# Replacements in an antibody Fv against PilM

A glutamate in a loop of PilM, a type IV pilus biogenesis protein from Rosenbergiella, meets three consecutive light-chain residues of the starting antibody Fv. The heavy chain covers a neighboring, more hydrophobic patch. All structures and binding outcomes here come from computation, and none is measured.

Target: MRSAEYDARYIVDYVDEISELQYKYPELPITEIPSLIKEKEAIRIFHVSSDEKLYLWVNNEDSLYSSLNDALGGSLVLGYYKQGVILNSFGSIVDARPPQGITEGSLVIIFRN

Starting Fv: VH: QVQLVQSGAEVKKPGSSVKVSCKASGGRLIFYWYSWVRQAPGQGLEWMGGILLVLDTINYAQKFQGRVTITADESTSTAYMELSSLRSEDTAVYYCARFRMLEEPEAFWGQGTLVTVSS VL: DIVMTQSPDSLAVSLGERATINCKSSQSPLYSSSGRPALAWYQQKPGQPPKLLIYWASTRESGVPDRFSGSGSGTDFTLTISSLQAEDVAVYYCQQYRNRVWTFGQGTKVEIK

Structure prediction before any mutation:
């Protein structure tokens, strides 16, 4: 059984690959970057794009939010998909109109332009 | 319009090597996966390997590991495949293909390069 | 490596009748990031490079006639030509493209009965 800290590391590695490409190649649309990088076999990381934003999402698990928040250091938008919006841990809306297809209760990471 | 133009047909002796080129138009070469696929006469399609230069990633099919070398040159927008220690069973048409795994995947194929290996 | 197995090896179908080609993979070609199978179907005529017909298992490439359809999930996939035309005489290949490693089925030759 994997721990949330273990899963968070795979997610952070994936996020870092996207961020590095975005920084190094500004002409490359953020929404196209996942097509270039290798999937993480240990954890399923879903992606969907809307309005030139990239949404990564994973099934939530105990302690995963806190592990990701610690590892990402608040540099990206992190929240939960609930009832058609994305909420942070304080219950505030951080994205009011996310794209369809995100599973209820999922943990979501949003890349900003 | 994307076009992949491959080098011309070659006749080779057993034991030699061949290097096939694939010149691409459209976009920066580094952002696309370039695959090499061969097809012996009357046979099916056989993936040999591919390269994604932006990530310095090269994958080879196990069958060809050790005999195939895939490279690319961004400055000339050209991908290359070199097959060494040629045998008669390496006689085939060699295709390059450019690919992006987008919502609507982009797949473009070169015209093919016939390599004939005969003693 | 994912092994792709097609059946039948050859198929003779009367003009206007349905042709069905099956493809089985040794493991699921599911691209977990999008939740769709990374599975394609190609048509190849003599002396020509392969032509993409279907991607993501069931999505038809632009310009491909409606009589071509793809279906399936898990490890079992099908290409259907609903009403065979003379120009459909060709060899058809299934192909998986997950994780930047390609595997082709052995091909199915379709002929007019």
């Amino acid at each position: 059984m994997r721990s949330a800290e273990y899963d968070a590391r795979y997610i952070v590695d994936y996020v870092d690959e996207i961020s590095e490409l975005q920084y190094k190649y500004p002409e490359l649309p953020i929404t196209e970057i996942p097509s270039l990088i290798k999937e993480k076999e240990a954890i399923r990381i879903f992606h969907v794009s809307s309005d030139e934003k990239l949404y990564l999402w994973v099934n939530n698990e105990d302690s995963l939010y806190s592990s990701l928040n610690d590892a990402l250091g608040g540099s990206l938008v992190l929240g939960y998909y609930k009832q058609g919006v994305i909420l942070n841990s304080f219950g505030s809306i951080v994205d009011a109109r996310p794209p369809q297809g995100i599973t209820e209760g999922s943990l979501v990471i949003i890349f900003r332009n | 319009q994307v076009q992949l133009v491959q080098s011309g047909a070659e006749v080779k002796k057993p034991g030699s090597s061949v290097k096939v080129s694939c010149k691409a138009s459209g976009g920066r070469l580094i952002f696309y996966w370039y695959s090499w696929v061969r097809q012996a006469p009357g046979q099916g399609l056989e993936w040999m390997g591919g390269i994604l230069l932006v990530l310095d990633t090269i994958n080879y099919a196990q069958k060809f590991q050790g005999r195939v070398t895939i490279t690319a040159d961004e400055s000339t927008s050209t991908a290359y495949m070199e097959l060494s220690s040629l045998r008669s069973e390496d006689t085939a048409v060699y295709y390059c293909a450019r690919f992006r795994m987008l919502e609507e995947p982009e797949a473009f194929w070169g015209q093919g390069t016939l390599v004939t290996v005969s003693s | 490596d994912i092994v792709m197995t097609q059946s039948p090896d050859s198929l003779a179908v009367s003009l206007g009748e349905r042709a069905t080609i099956n493809c089985k993979s040794s493991q699921s070609p599911l691209y977990s990031s999008s939740g769709r199978p990374a599975l394609a179907w190609y048509q190849q005529k003599p002396g020509q490079p392969p032509k993409l017909l279907i991607y993501w298992a069931s999505t038809r490439e632009s310009g491909v006639p409606d009589r071509f359809s793809g279906s399936g999930s898990g490890t079992d996939f099908t290409l259907t030509i609903s009403s065979l035309q003379a120009e459909d005489v060709a060899v058809y290949y299934c192909q998986q493209y997950r994780n930047r490693v390609w595997t082709f089925g052995q091909g199915t030759k379709v002929e007019i009965k």

HC and LC mark the binder's heavy and light chains, each numbered sequentially; residues without either label are the target's. Each variant is built on, and compared with, the template, the best design so far.

## LC R100F

LC R100, in CDR-L3, hydrogen-bonds to the L36 backbone and lies against K38. For the R100F variant, predicted affinity improves, and it becomes the template.

The phenylalanine contacts L36, I37 and K38, while LC N99 gains a hydrogen bond to the E39 backbone. A ring probably suits these aliphatic side chains better than a positive charge beside a lysine.

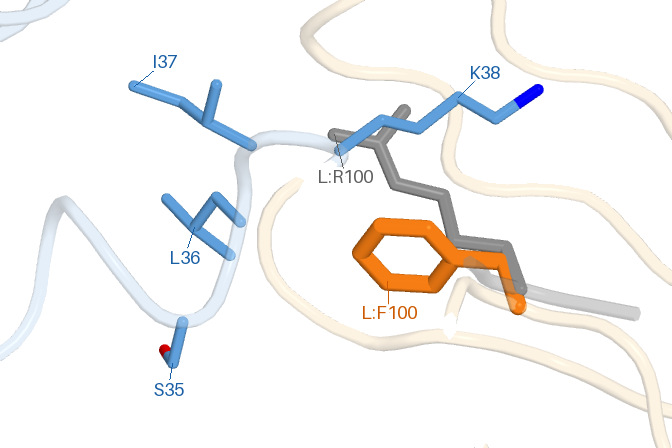
LC R100F beside target L36, I37 and K38, with the old side chain gray, the new one orange and target residues blue. In every panel, a dashed line is a polar contact in that particular model; the text follows the consensus of the predictions, so the two can differ.

## LC N99R

LC N99 touches E39 and hydrogen-bonds to its backbone and to E41. Calculations indicate that N99R disfavors complex formation, so the template stands.

Arginine forms salt bridges with both glutamates, but the backbone bond disappears, as does the contact between LC F100 and K38. Charge pairing apparently does not repay the lost fit.

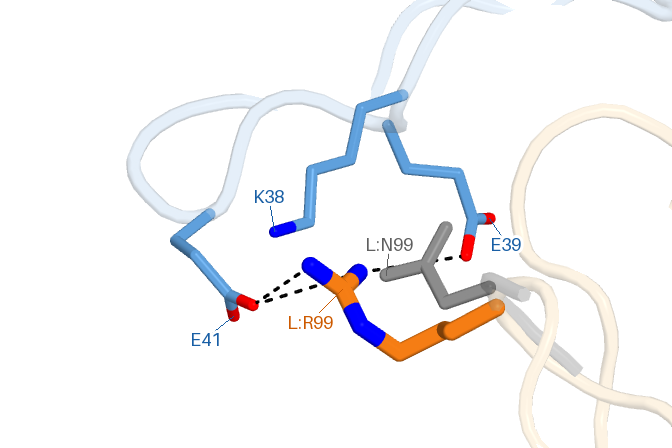
LC N99R beside target K38, E39 and E41.

## HC F31L + HC L102F

HC F31, in CDR-H1, rests against Y25, E27 and L28; HC L102, in CDR-H3, touches E32. With both replacements installed, the binder is predicted to be far inferior, and neither is kept.

No reliable bound structure emerges. A lost ring at 31 or added bulk at 102 could be responsible.

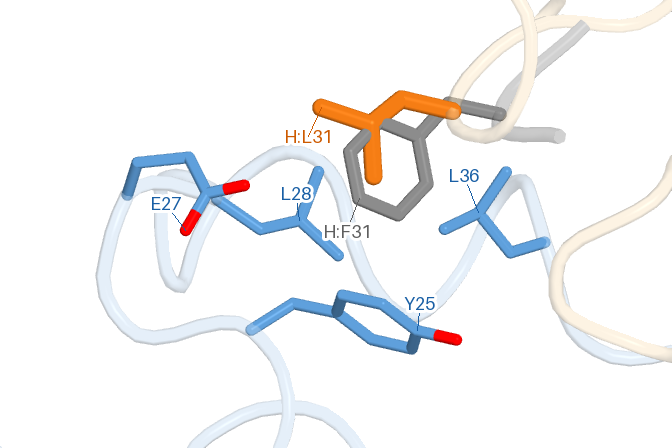
HC F31L beside target Y25, E27 and L28.

## HC F31L + LC N99H

This variant replaces both the ring against Y25, E27 and L28 and the asparagine bonded to E39 and E41. The modelled hold on the target loosens greatly, and the template stays.

The binding arrangement is again uncertain. F31L is common to both pairs, which casts suspicion on it without isolating its effect.

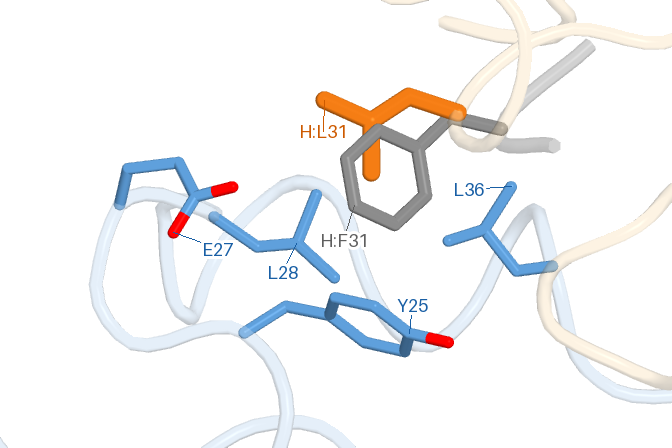
HC F31L with target Y25, E27, L28 and L36.

## HC L102A + LC N99Y

HC L102 lies against E32, and LC N99 bonds to E39 and E41. In predicted binding, this pair is a large step backward and is dropped.

The complex cannot be modelled with confidence. Alanine may leave a gap, or tyrosine may crowd the glutamate loop.

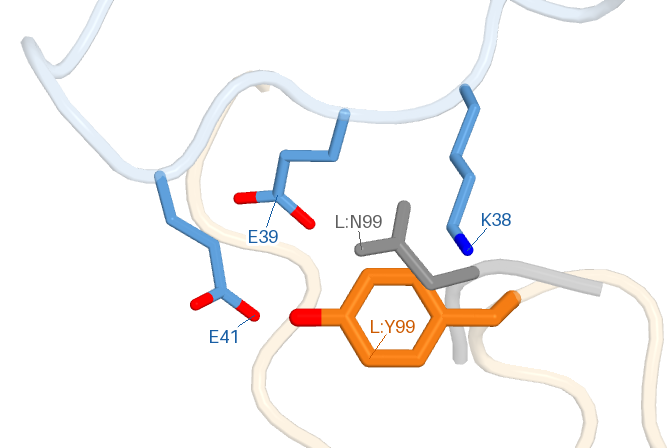
LC N99Y beside target K38, E39 and E41.

## LC S33G

LC S33, in CDR-L1, hydrogen-bonds to E39 and the I45 backbone and touches H47. For the S33G variant, computed affinity improves, making it the template.

Glycine gives up those contacts for a backbone-to-backbone hydrogen bond with H47. Removing the side chain probably lets the loop approach this target strand more closely.

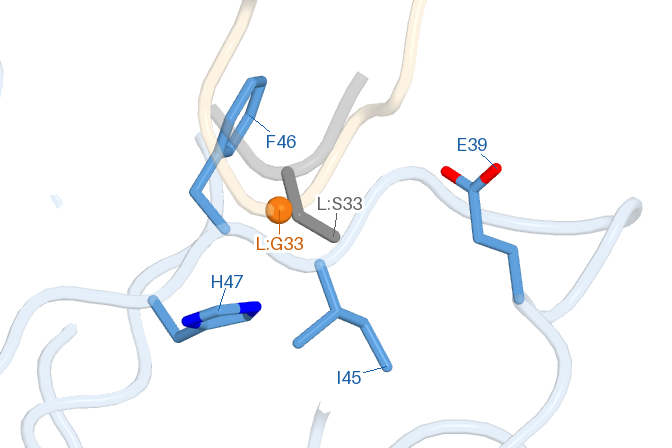
LC S33G beside target E39, I45, F46 and H47.

## HC W33Q + LC S32F

HC W33, in CDR-H1, has no consistent target contact. LC S32 hydrogen-bonds to E39 and R44 and lies against R44. Calculations indicate that the pair favors complex formation, and both replacements enter the template.

HC Q33 also makes no stable contact. LC F32 keeps the backbone bond to E39 and rests on E39 and R44, while LC G33 gains a backbone bond to E39. A ring against arginine is plausible chemistry, but the gain cannot be assigned to either replacement alone.

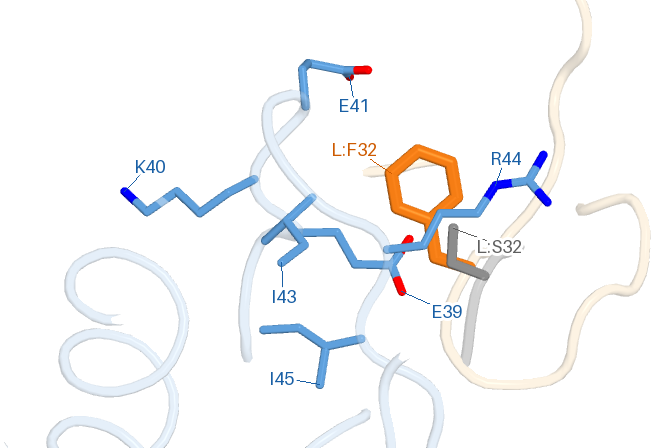
LC S32F beside target E39 and R44.

## HC L52I + LC F32D

HC L52, in CDR-H2, touches L36, and LC F32 covers E39 and R44. With this pair installed, the binder is expected to be far inferior, so the template is retained.

There is no dependable bound model. Aspartate may be repelled by E39, though the altered branching at HC 52 could also matter.

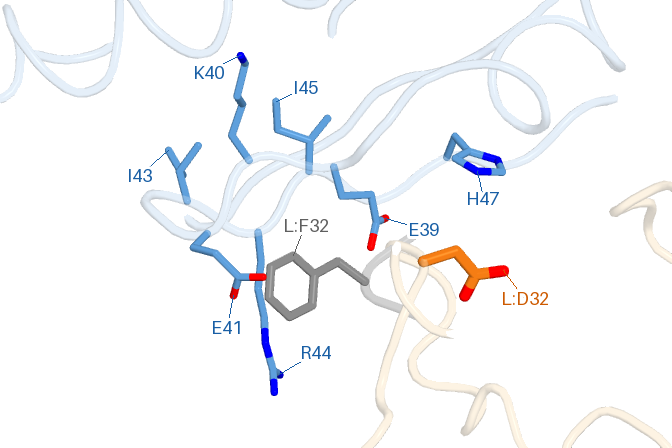
LC F32D beside target E39 and R44, with the variant laid onto the earlier design's pose.

## HC V54P

HC V54, in CDR-H2, sits against Y25. With V54P, the predicted hold loosens, and valine stays.

Proline still touches Y25, but HC R28 loses its salt bridge to E27, HC F31 leaves E27 and HC L55 leaves I37. Its constrained backbone may shift how the heavy chain sits.

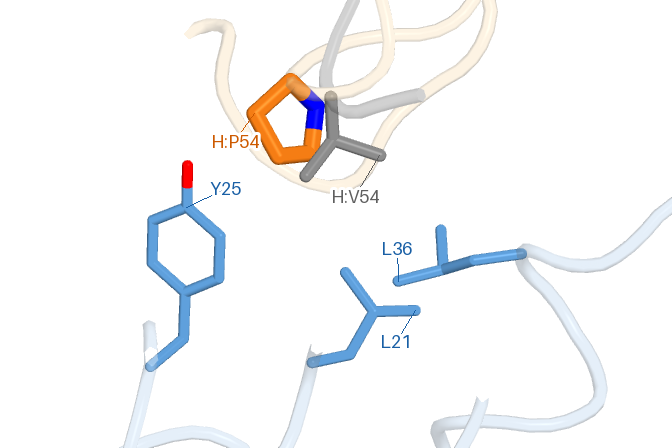
HC V54P beside target L21, Y25 and L36.

## LC R98Y

In the template, LC R98 of CDR-L3 forms salt bridges with E39 and E41. In computed binding, R98Y is a major step backward and is discarded.

Tyrosine touches and hydrogen-bonds to E39 only. HC M101 gains a backbone bond to S35, but heavy-chain contacts with L21, E27 and L36 vanish. The charge pairing probably helps position the whole Fv.

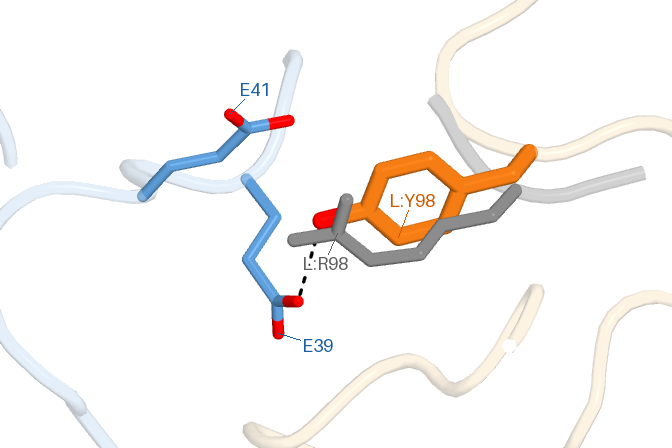
LC R98Y beside target E39 and E41.

## HC L55V

HC L55, in CDR-H2, reaches L21 and I37. For the L55V variant, predicted affinity holds about steady, and the template keeps leucine.

The shorter valine touches only L21, suggesting that the I37 contact contributes little.

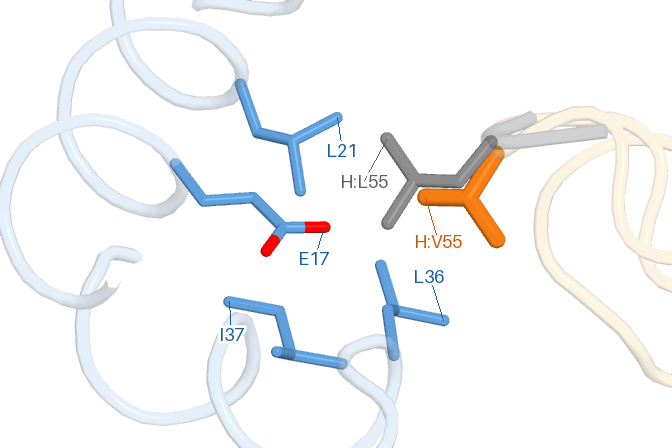
HC L55V beside target L21 and I37.

## LC F32L

LC F32 lies on E39 and R44, with a backbone bond to E39. Calculations indicate that F32L strongly disfavors complex formation, so phenylalanine remains.

Leucine keeps these contacts and adds a backbone bond to R44, while HC L55 loses I37. The contacts do not explain so large a decline. A flat ring may fit against R44 better than a branched chain.

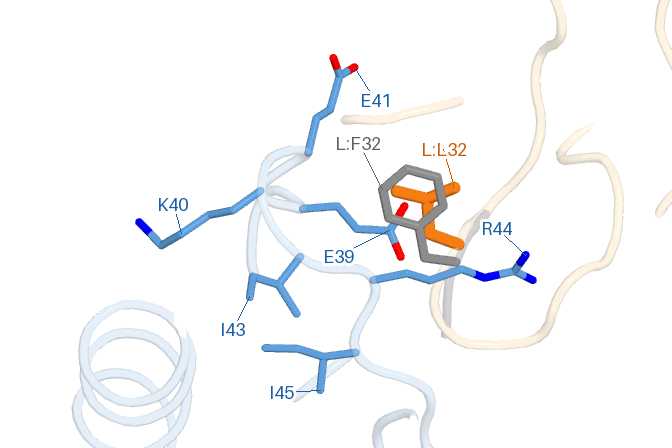
LC F32L beside target E39 and R44.

## HC M101P + HC L102S

In CDR-H3, HC M101 grazes S35 and HC L102 rests on E32. With this pair installed, the binder is predicted to be inferior, and the template stands.

Proline still only brushes S35, serine makes marginal contact with E32 and S35, and LC Y31 loses H47. Reduced packing or a stiffer loop could account for the decline.

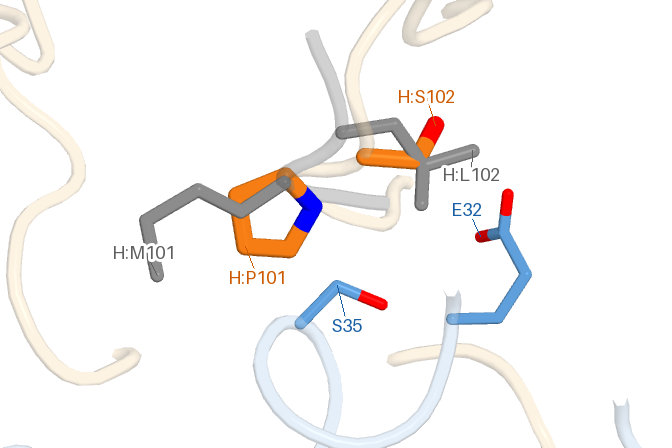
HC M101P + HC L102S beside target E32 and S35.

## LC G33S

LC G33 bonds through its backbone to E39 and to the H47 backbone. With serine restored, the modelled hold loosens sharply, so glycine stays.

Serine hydrogen-bonds to E39 and H47, but the backbone pairing with H47 is gone. LC Y31 moves from H47 to the P34 backbone, and HC L55 loses I37. Even a small side chain seems to obstruct the close approach.

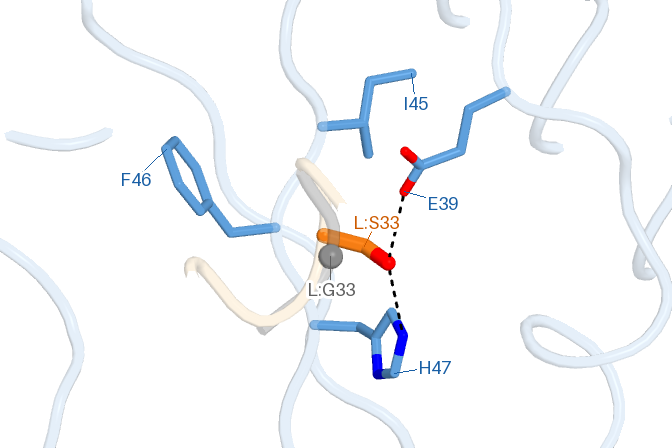
LC G33S beside target E39, I45 and H47.

## LC G33F

This replacement puts a ring on the glycine that bonds to E39 and H47. In predicted binding, G33F is a large step backward and is not kept.

Phenylalanine touches Y14, I37, E39, I45 and H47, yet the backbone pairing with H47 is lost, and LC Y31 and HC L55 change as they do with serine. Broad side-chain contact apparently cannot substitute for backbone fit.

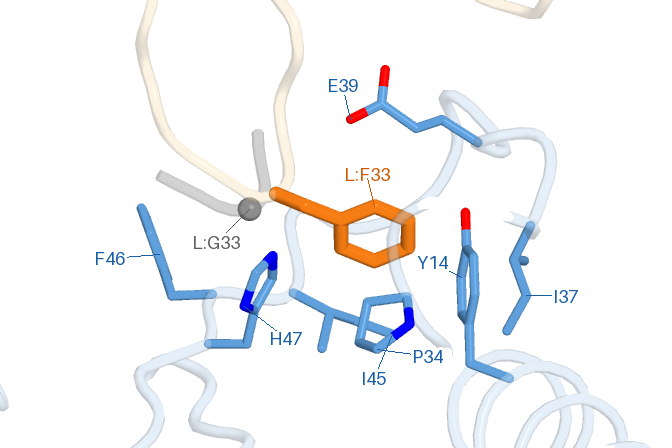
LC G33F beside target Y14, I37, E39, I45 and H47.

## HC L55V + LC Y31N

HC L55 reaches L21 and I37; LC Y31, in CDR-L1, touches E39 and H47 and hydrogen-bonds to the latter. For this variant, computed affinity is essentially unchanged, as is the template.

Valine contacts only L21, and asparagine just brushes E39. Since L55V alone is neutral, the tyrosine's contacts also appear dispensable.

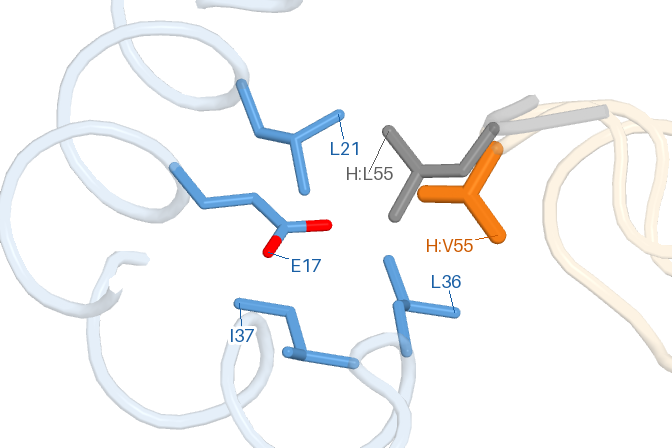
HC L55V with target E17, L21, L36 and I37.

## The resulting design

The best design carries HC W33Q + LC S32F + LC S33G + LC R100F. It has a confidently modelled interface and is predicted to bind far better than the starting Fv.

Final Fv: VH: QVQLVQSGAEVKKPGSSVKVSCKASGGRLIFYQYSWVRQAPGQGLEWMGGILLVLDTINYAQKFQGRVTITADESTSTAYMELSSLRSEDTAVYYCARFRMLEEPEAFWGQGTLVTVSS VL: DIVMTQSPDSLAVSLGERATINCKSSQSPLYFGSGRPALAWYQQKPGQPPKLLIYWASTRESGVPDRFSGSGSGTDFTLTISSLQAEDVAVYYCQQYRNFVWTFGQGTKVEIK

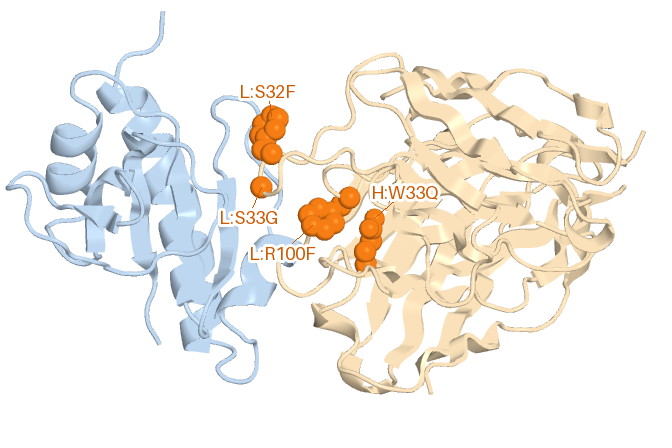
The whole final complex, with the target pale blue, the binder pale orange and side chains that differ from the start as orange spheres.

## What the target wants

Around E39, the predictions favor arginine at LC 98 to pair with E39 and E41, phenylalanine over leucine at LC 32 against R44, and glycine at LC 33 for backbone pairing with H47. They prefer phenylalanine at LC 100 along L36, I37 and K38, and asparagine over arginine at LC 99.

On the heavy chain, they favor valine over proline at HC 54 against Y25. Keeping HC F31, L52 and L102 is prudent, although these are only replaced in pairs. HC R28 and R100 supply salt bridges to E27 and E32 but remain untested. HC 55 and LC 31 tolerate the smaller residues tried.

The predictions argue against a side chain at LC 33, loss of the charge at LC 98, and adding contacts at the expense of backbone hydrogen bonds.